Q: The target is a DUF488 domain-containing protein from Micrococcales.

Target sequence: MAELSSKWTFRRTYGDAPETKGTRVLVDRMWPRGIKKETLDIDEWAKDAAPSAELRSWFHDDREGRWSEFQNRYRAELDDNADAADLAERLSHSAHVTLLTAAKDIEHSHVPVLAHWLQDNAQ

Starting minibinder: SIYELADNMDDEENKEYYEKHKDTKEGRAGYYKYLYYNYGWLGVAPDEEYLKIINTEDFKEFVKSIQ

Here is the predicted structure of the unmutated complex.
């Protein structure tokens, strides 16, 4: 599997985040709690590339035991997701992409899975 | 549906909808979905509002209904 290039940066929507560069994409299905739309500086809200409600609920029931299978199922959802394919095409024109999420533990969230998928499916 | 509305609303919109429609279980469900996504699914640090509802029977029933 290809290693993520330096094109991709992950940041939380909260806290004292450093300056972000390039195209800023919010990748959560729902808006981050406590943040006003006019204060979150994003270029795009790609909510339709986020995991399905069913997959989120299933994964949440046993995050430790289901992490590996979550990644497989989410990739399968993305493979059939026209909005995700369109997102990959749009982001292929950006030199740098910052993926934004409210997730507390980004490394065990949907975000790294989405980033690898986007890189692999860029046209 | 109420679940679809929550998917398209920001924080202020979710609160406003809830305040207008909270008399019914359906009217509360969108806001509960919004809170559960942030605090349950994404693990955002809970605020005082969430802490007041997390142990209520109404919220627990909502969570069971989506599992």

All structures and mutation effects here come from computational prediction, not measurement.

What does A45D do to the binder?

A: It scores far above the starting design and is carried forward. A45, in a binder loop, has no consistent partner, whereas D45 forms a salt bridge with the target's K104. That new charge pair probably explains the gain.

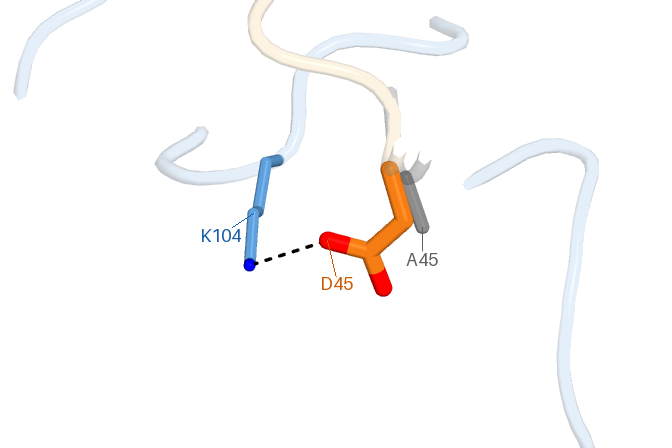
A45D beside target K104, with the old side chain in gray, the new one in orange and target residues in blue. These views use one predicted model apiece and draw its polar contacts as dashes; the text goes by what most predictions agree on, which may be fewer bonds.

Q: What about D10Y, in another loop?

A: It is predicted to be helpful and is kept. Like the aspartate, the tyrosine rests against target W31 and K37, but it also reaches target W45, so the ring may help by covering more surface.

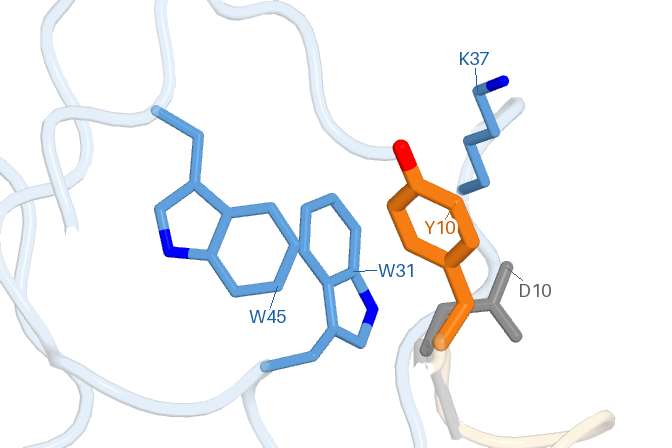
D10Y with target W31, K37 and W45.

Q: How does D7E/Y50D fare?

A: This candidate scores above the best design so far and replaces it. In helix 1, the longer E7 keeps the salt bridge to target R29 and adds contact with M30. In helix 4, D50 pairs with target R33, where Y50 had no regular contact, although binder Y39 and D47 lose their bonds to that arginine. Neither mutation can be credited alone.

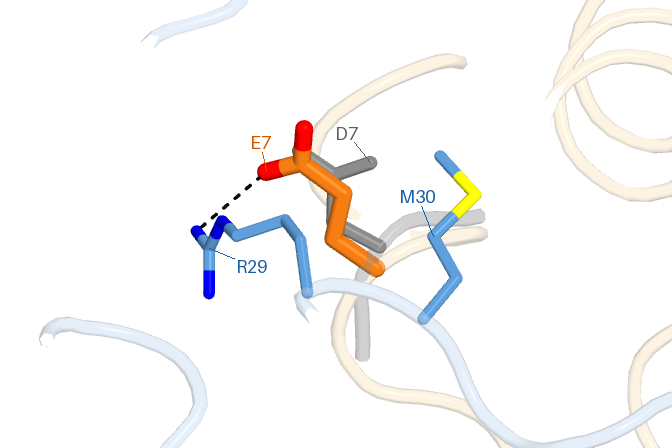
D7E with target R29 and M30.

Q: And Y10D/W41E?

A: The pair is predicted to be helpful, so the best design so far now carries D7E/W41E/A45D/Y50D. Restoring D10 gives up the contact with target W45. In helix 3, W41 lay against target R56, F59 and F70; E41 instead forms a salt bridge with R56 and keeps the backbone hydrogen bond to R63. That bridge may outweigh the lost packing, but its effect is not isolated.

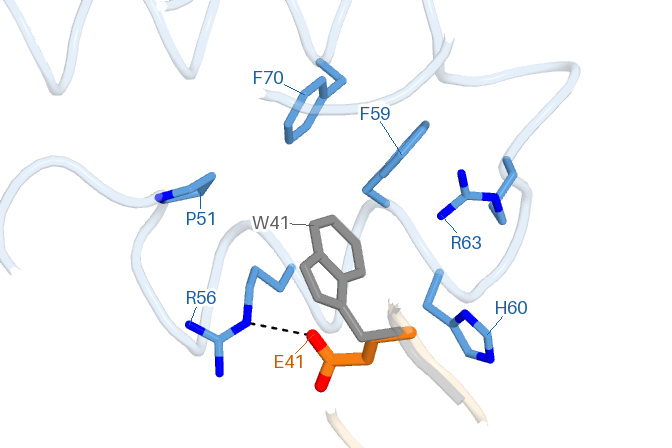
W41E among target residues including R56, F59, R63 and F70.

Q: What happens with D11S, in helix 2?

A: It scores far below the best design so far. Serine keeps the hydrogen bond to the backbone of target G34 but cannot replace the salt bridge to R33, which suggests that the negative charge matters here.

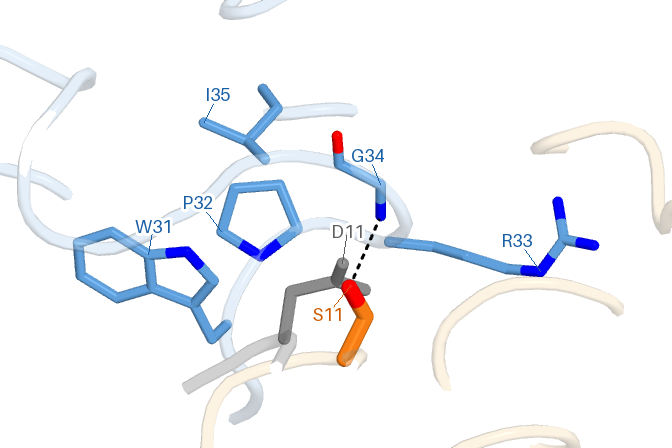
D11S beside the target loop from W31 to I35.

Q: What about N38A, in helix 3?

A: It is predicted to be harmless, scoring about the same, and is not adopted. N38 hydrogen-bonds to the backbone of target W31 and R33, while alanine only grazes R33. Binder Y34 gains a bond to the W31 backbone, which may compensate.

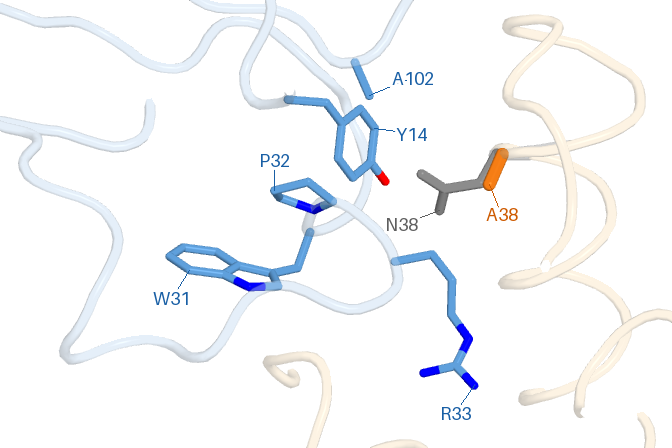
N38A with target Y14, W31, P32, R33 and A102.

Q: How does D11H/L42T do?

A: The prediction is that it is very harmful. H11 touches target R33 but loses the salt bridge and the bond to G34. Binder L42 sat against target D28, A102 and A103, with a backbone bond to K104; T42 contacts R12 and Y14 instead. Either change could contribute.

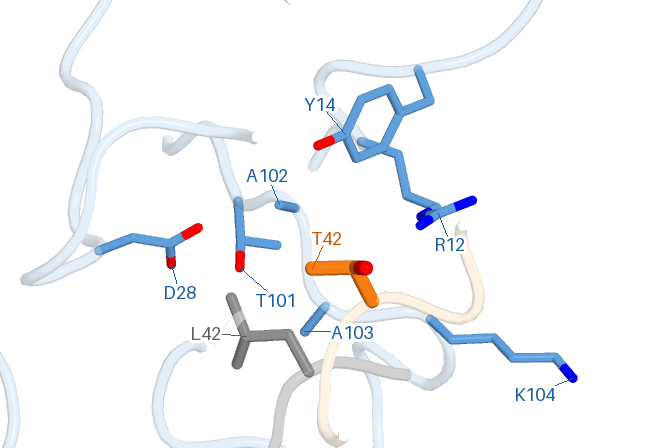
L42T with target residues including R12, Y14, D28, A102, A103 and K104.

Q: And I2L/D11Y?

A: This candidate falls far below the best design so far. Binder position 2 has no lasting target contact either way. Y11 lies along target R33, G34 and I35 without the aspartate's salt bridge or hydrogen bond, so position 11 is the likelier cause.

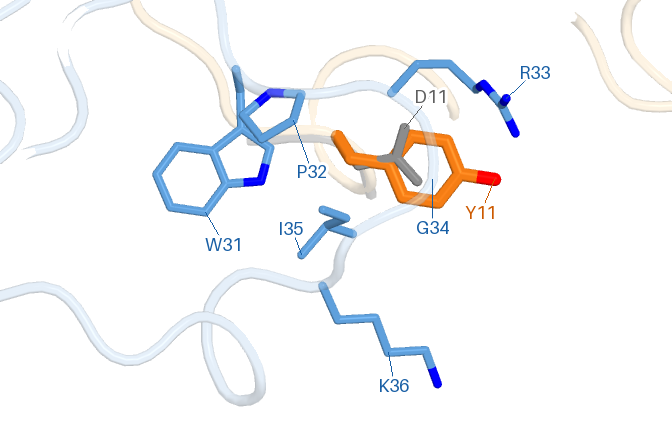
D11Y beside the target stretch from W31 to K36.

Q: What comes of V44W/D50Q?

A: It is predicted to be very harmful. The binder's loop residue V44 touched target Y14 and A102, and D50 paired with target R33. The variant cannot be placed reliably on the target, so added bulk and lost charge are only possible explanations.

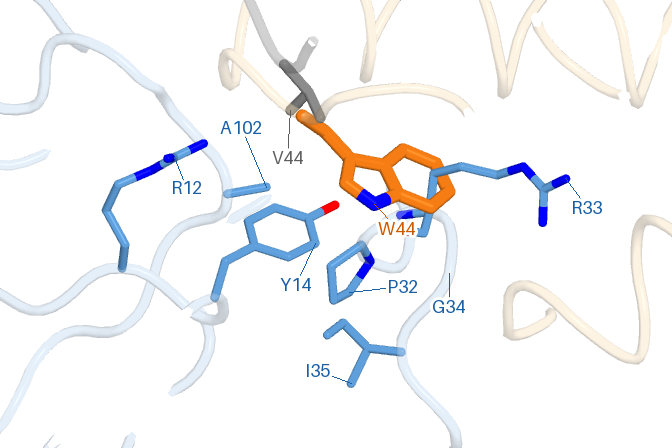
V44W laid onto the earlier design's pose, with target residues including R12, Y14 and A102.

Q: What about N38F/D45Q?

A: It scores below the best design so far. F38 trades hydrogen bonds to the target backbone for packing along M30 to R33 and against A102, while Q45 loses the salt bridge to target K104. Both polar losses may count.

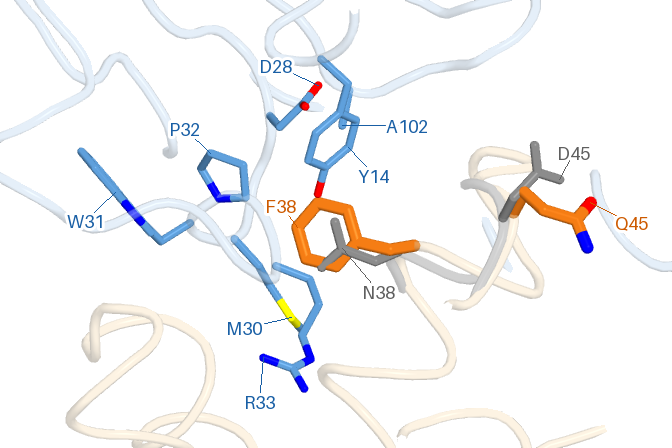
N38F/D45Q with target residues including M30, W31, P32, R33 and A102.

Q: How does N8D, in helix 1, turn out?

A: It is predicted to be very harmful. A hydrogen bond to target K47 becomes a salt bridge, which would ordinarily look favorable, so the contacts do not explain the drop.

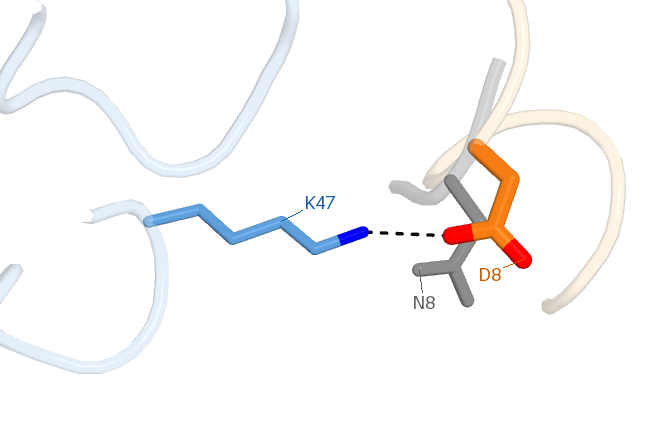
N8D beside target K47.

Q: And L35F/G43A?

A: Together they score far below the best design so far. Binder L35 sat against target R33, which F35 hardly reaches. In the loop after helix 3, A43 presses on target K104, which glycine only brushed. Hydrogen bonds from binder Y34 to target P32 and binder Y36 to target H60 vanish, so either larger side chain may disturb the fit.

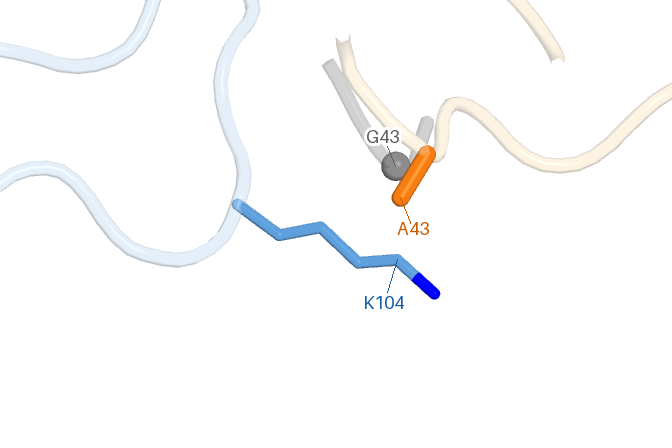
G43A beside target K104.

Q: What does Y36N/V44W do?

A: This combination is predicted to be very harmful. N36 loses the tyrosine's hydrogen bond to target H60. W44 retains contact with target Y14 and A102, adding R12 and a bond to the A102 backbone, while binder N8 lets go of target K47. The new contacts do not rescue it, and the two mutations' effects cannot be separated.

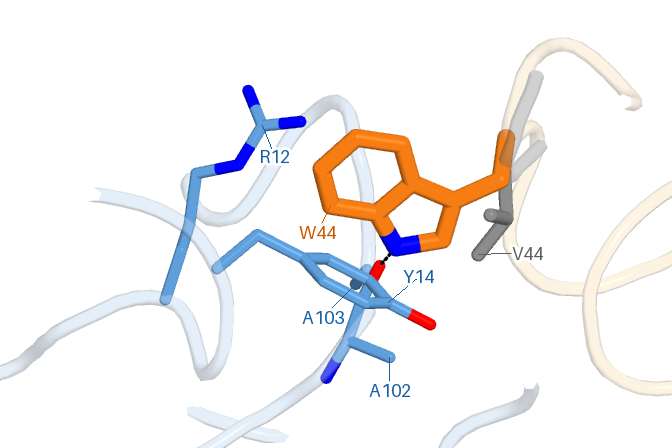
V44W with target R12, Y14, A102 and A103.

Q: What about D10F?

A: It scores far below the best design so far. The binder shifts on the target, and F10 loses the aspartate's contacts with target W31 and K37. Since tyrosine helped here earlier, a ring alone is unlikely to be the problem. The missing hydroxyl or the mutations added since may make the difference.

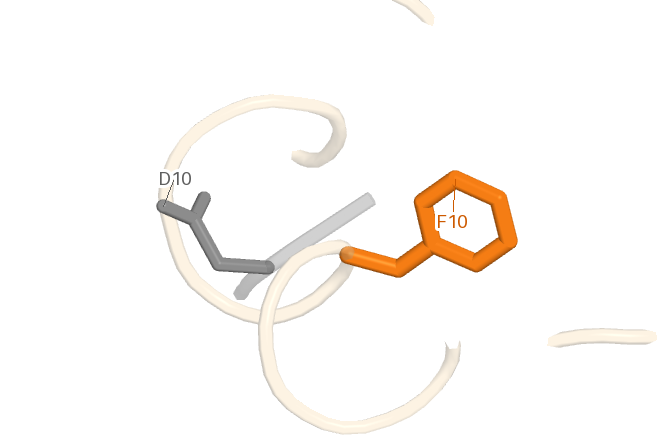
D10F with the old binder laid onto the new pose, and no target residue close enough to draw.

Q: How does Y31Q, in helix 3, fare?

A: It is predicted to be very harmful. Y31 hydrogen-bonds to target R33, whereas glutamine scarcely meets it, perhaps because it is too short.

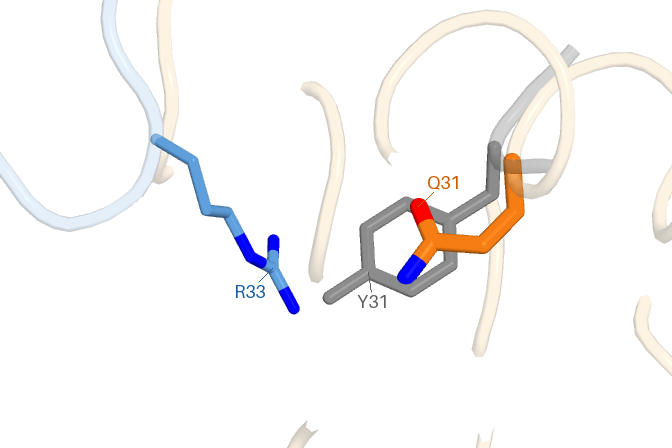
Y31Q beside target R33.

Q: And Y31D?

A: That also scores far below the best design so far. The tyrosine that bonded to target R33 is gone, and no dependable arrangement of the complex emerges. A negative charge apparently cannot substitute for tyrosine's reach and shape.

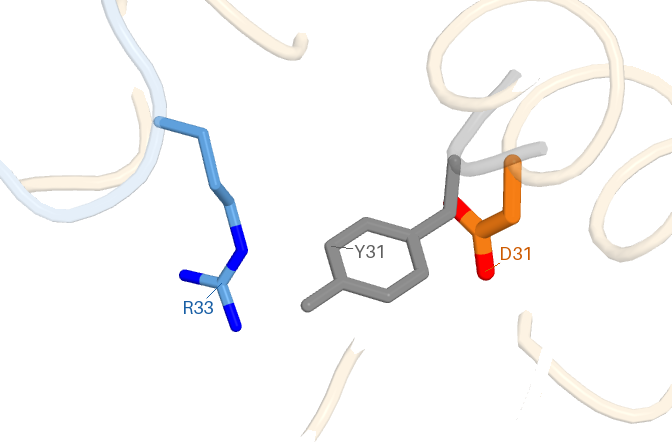
Y31D laid onto the earlier design's pose, with target R33.

Q: What does N38F do alone?

A: It is predicted to be harmful. The ring again contacts target M30 to R33 and A102 in place of asparagine's hydrogen bonds. Alanine loses those bonds harmlessly, so crowding is the likelier cause, consistent with binder Y34 losing its packing against target W31 and its bond to P32.

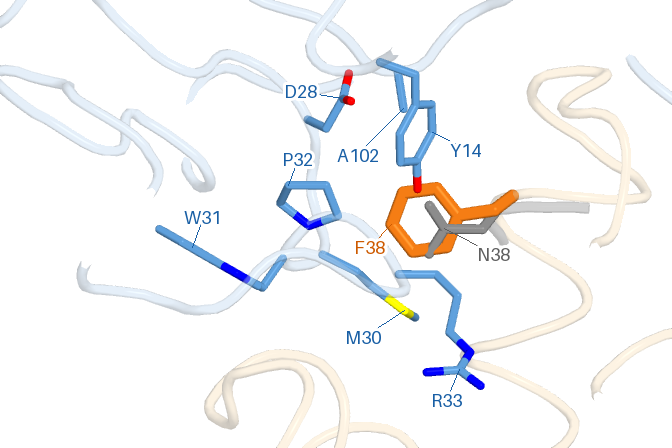
N38F with target residues including M30, W31, P32, R33 and A102.

Q: Which design is best overall?

A: The one carrying D7E/W41E/A45D/Y50D, which scores far above the start and has a confidently predicted interface.

Its sequence: SIYELAENMDDEENKEYYEKHKDTKEGRAGYYKYLYYNYGELGVDPDEEDLKIINTEDFKEFVKSIQ

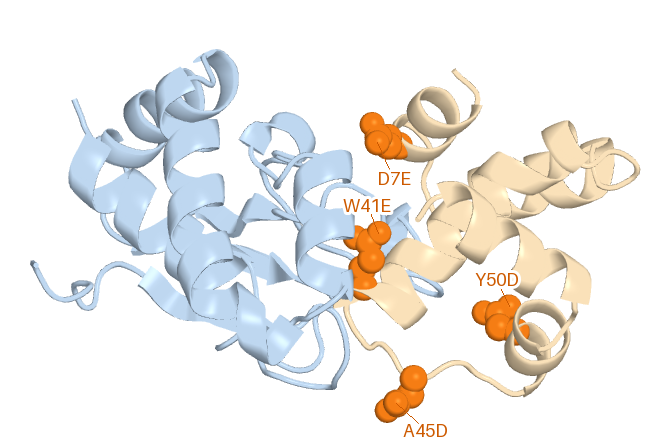
The whole final complex, with the target in pale blue, the binder in pale orange and side chains that differ from the start as orange spheres.

Q: What does this target want from a binder?

A: The predictions favor acidic side chains facing particular basic residues: binder D11 and D50 at target R33, E41 at target R56, and D45 at target K104. Single mutations support D11 and D45 most directly, while E41, D50 and E7, which lies against target R29 and M30, were each favored only as half of a pair.

They also favor tyrosine at binder position 31 to hydrogen-bond with target R33. Binder Y34, L35 and Y37 cover the target loop around M30 to R33, Y36 bonds to target H60, and L42 and V44 supply hydrophobic packing near target A102, though none of these is varied alone.

They disfavor replacing binder D11 or Y31, placing phenylalanine at 10 or 38, and the combinations that enlarge 35, 43 or 44. Position 38 does best kept small, as asparagine or alanine. Charge pairing is no universal rule either: opposite target K47, the predictions strongly prefer neutral N8 to aspartate.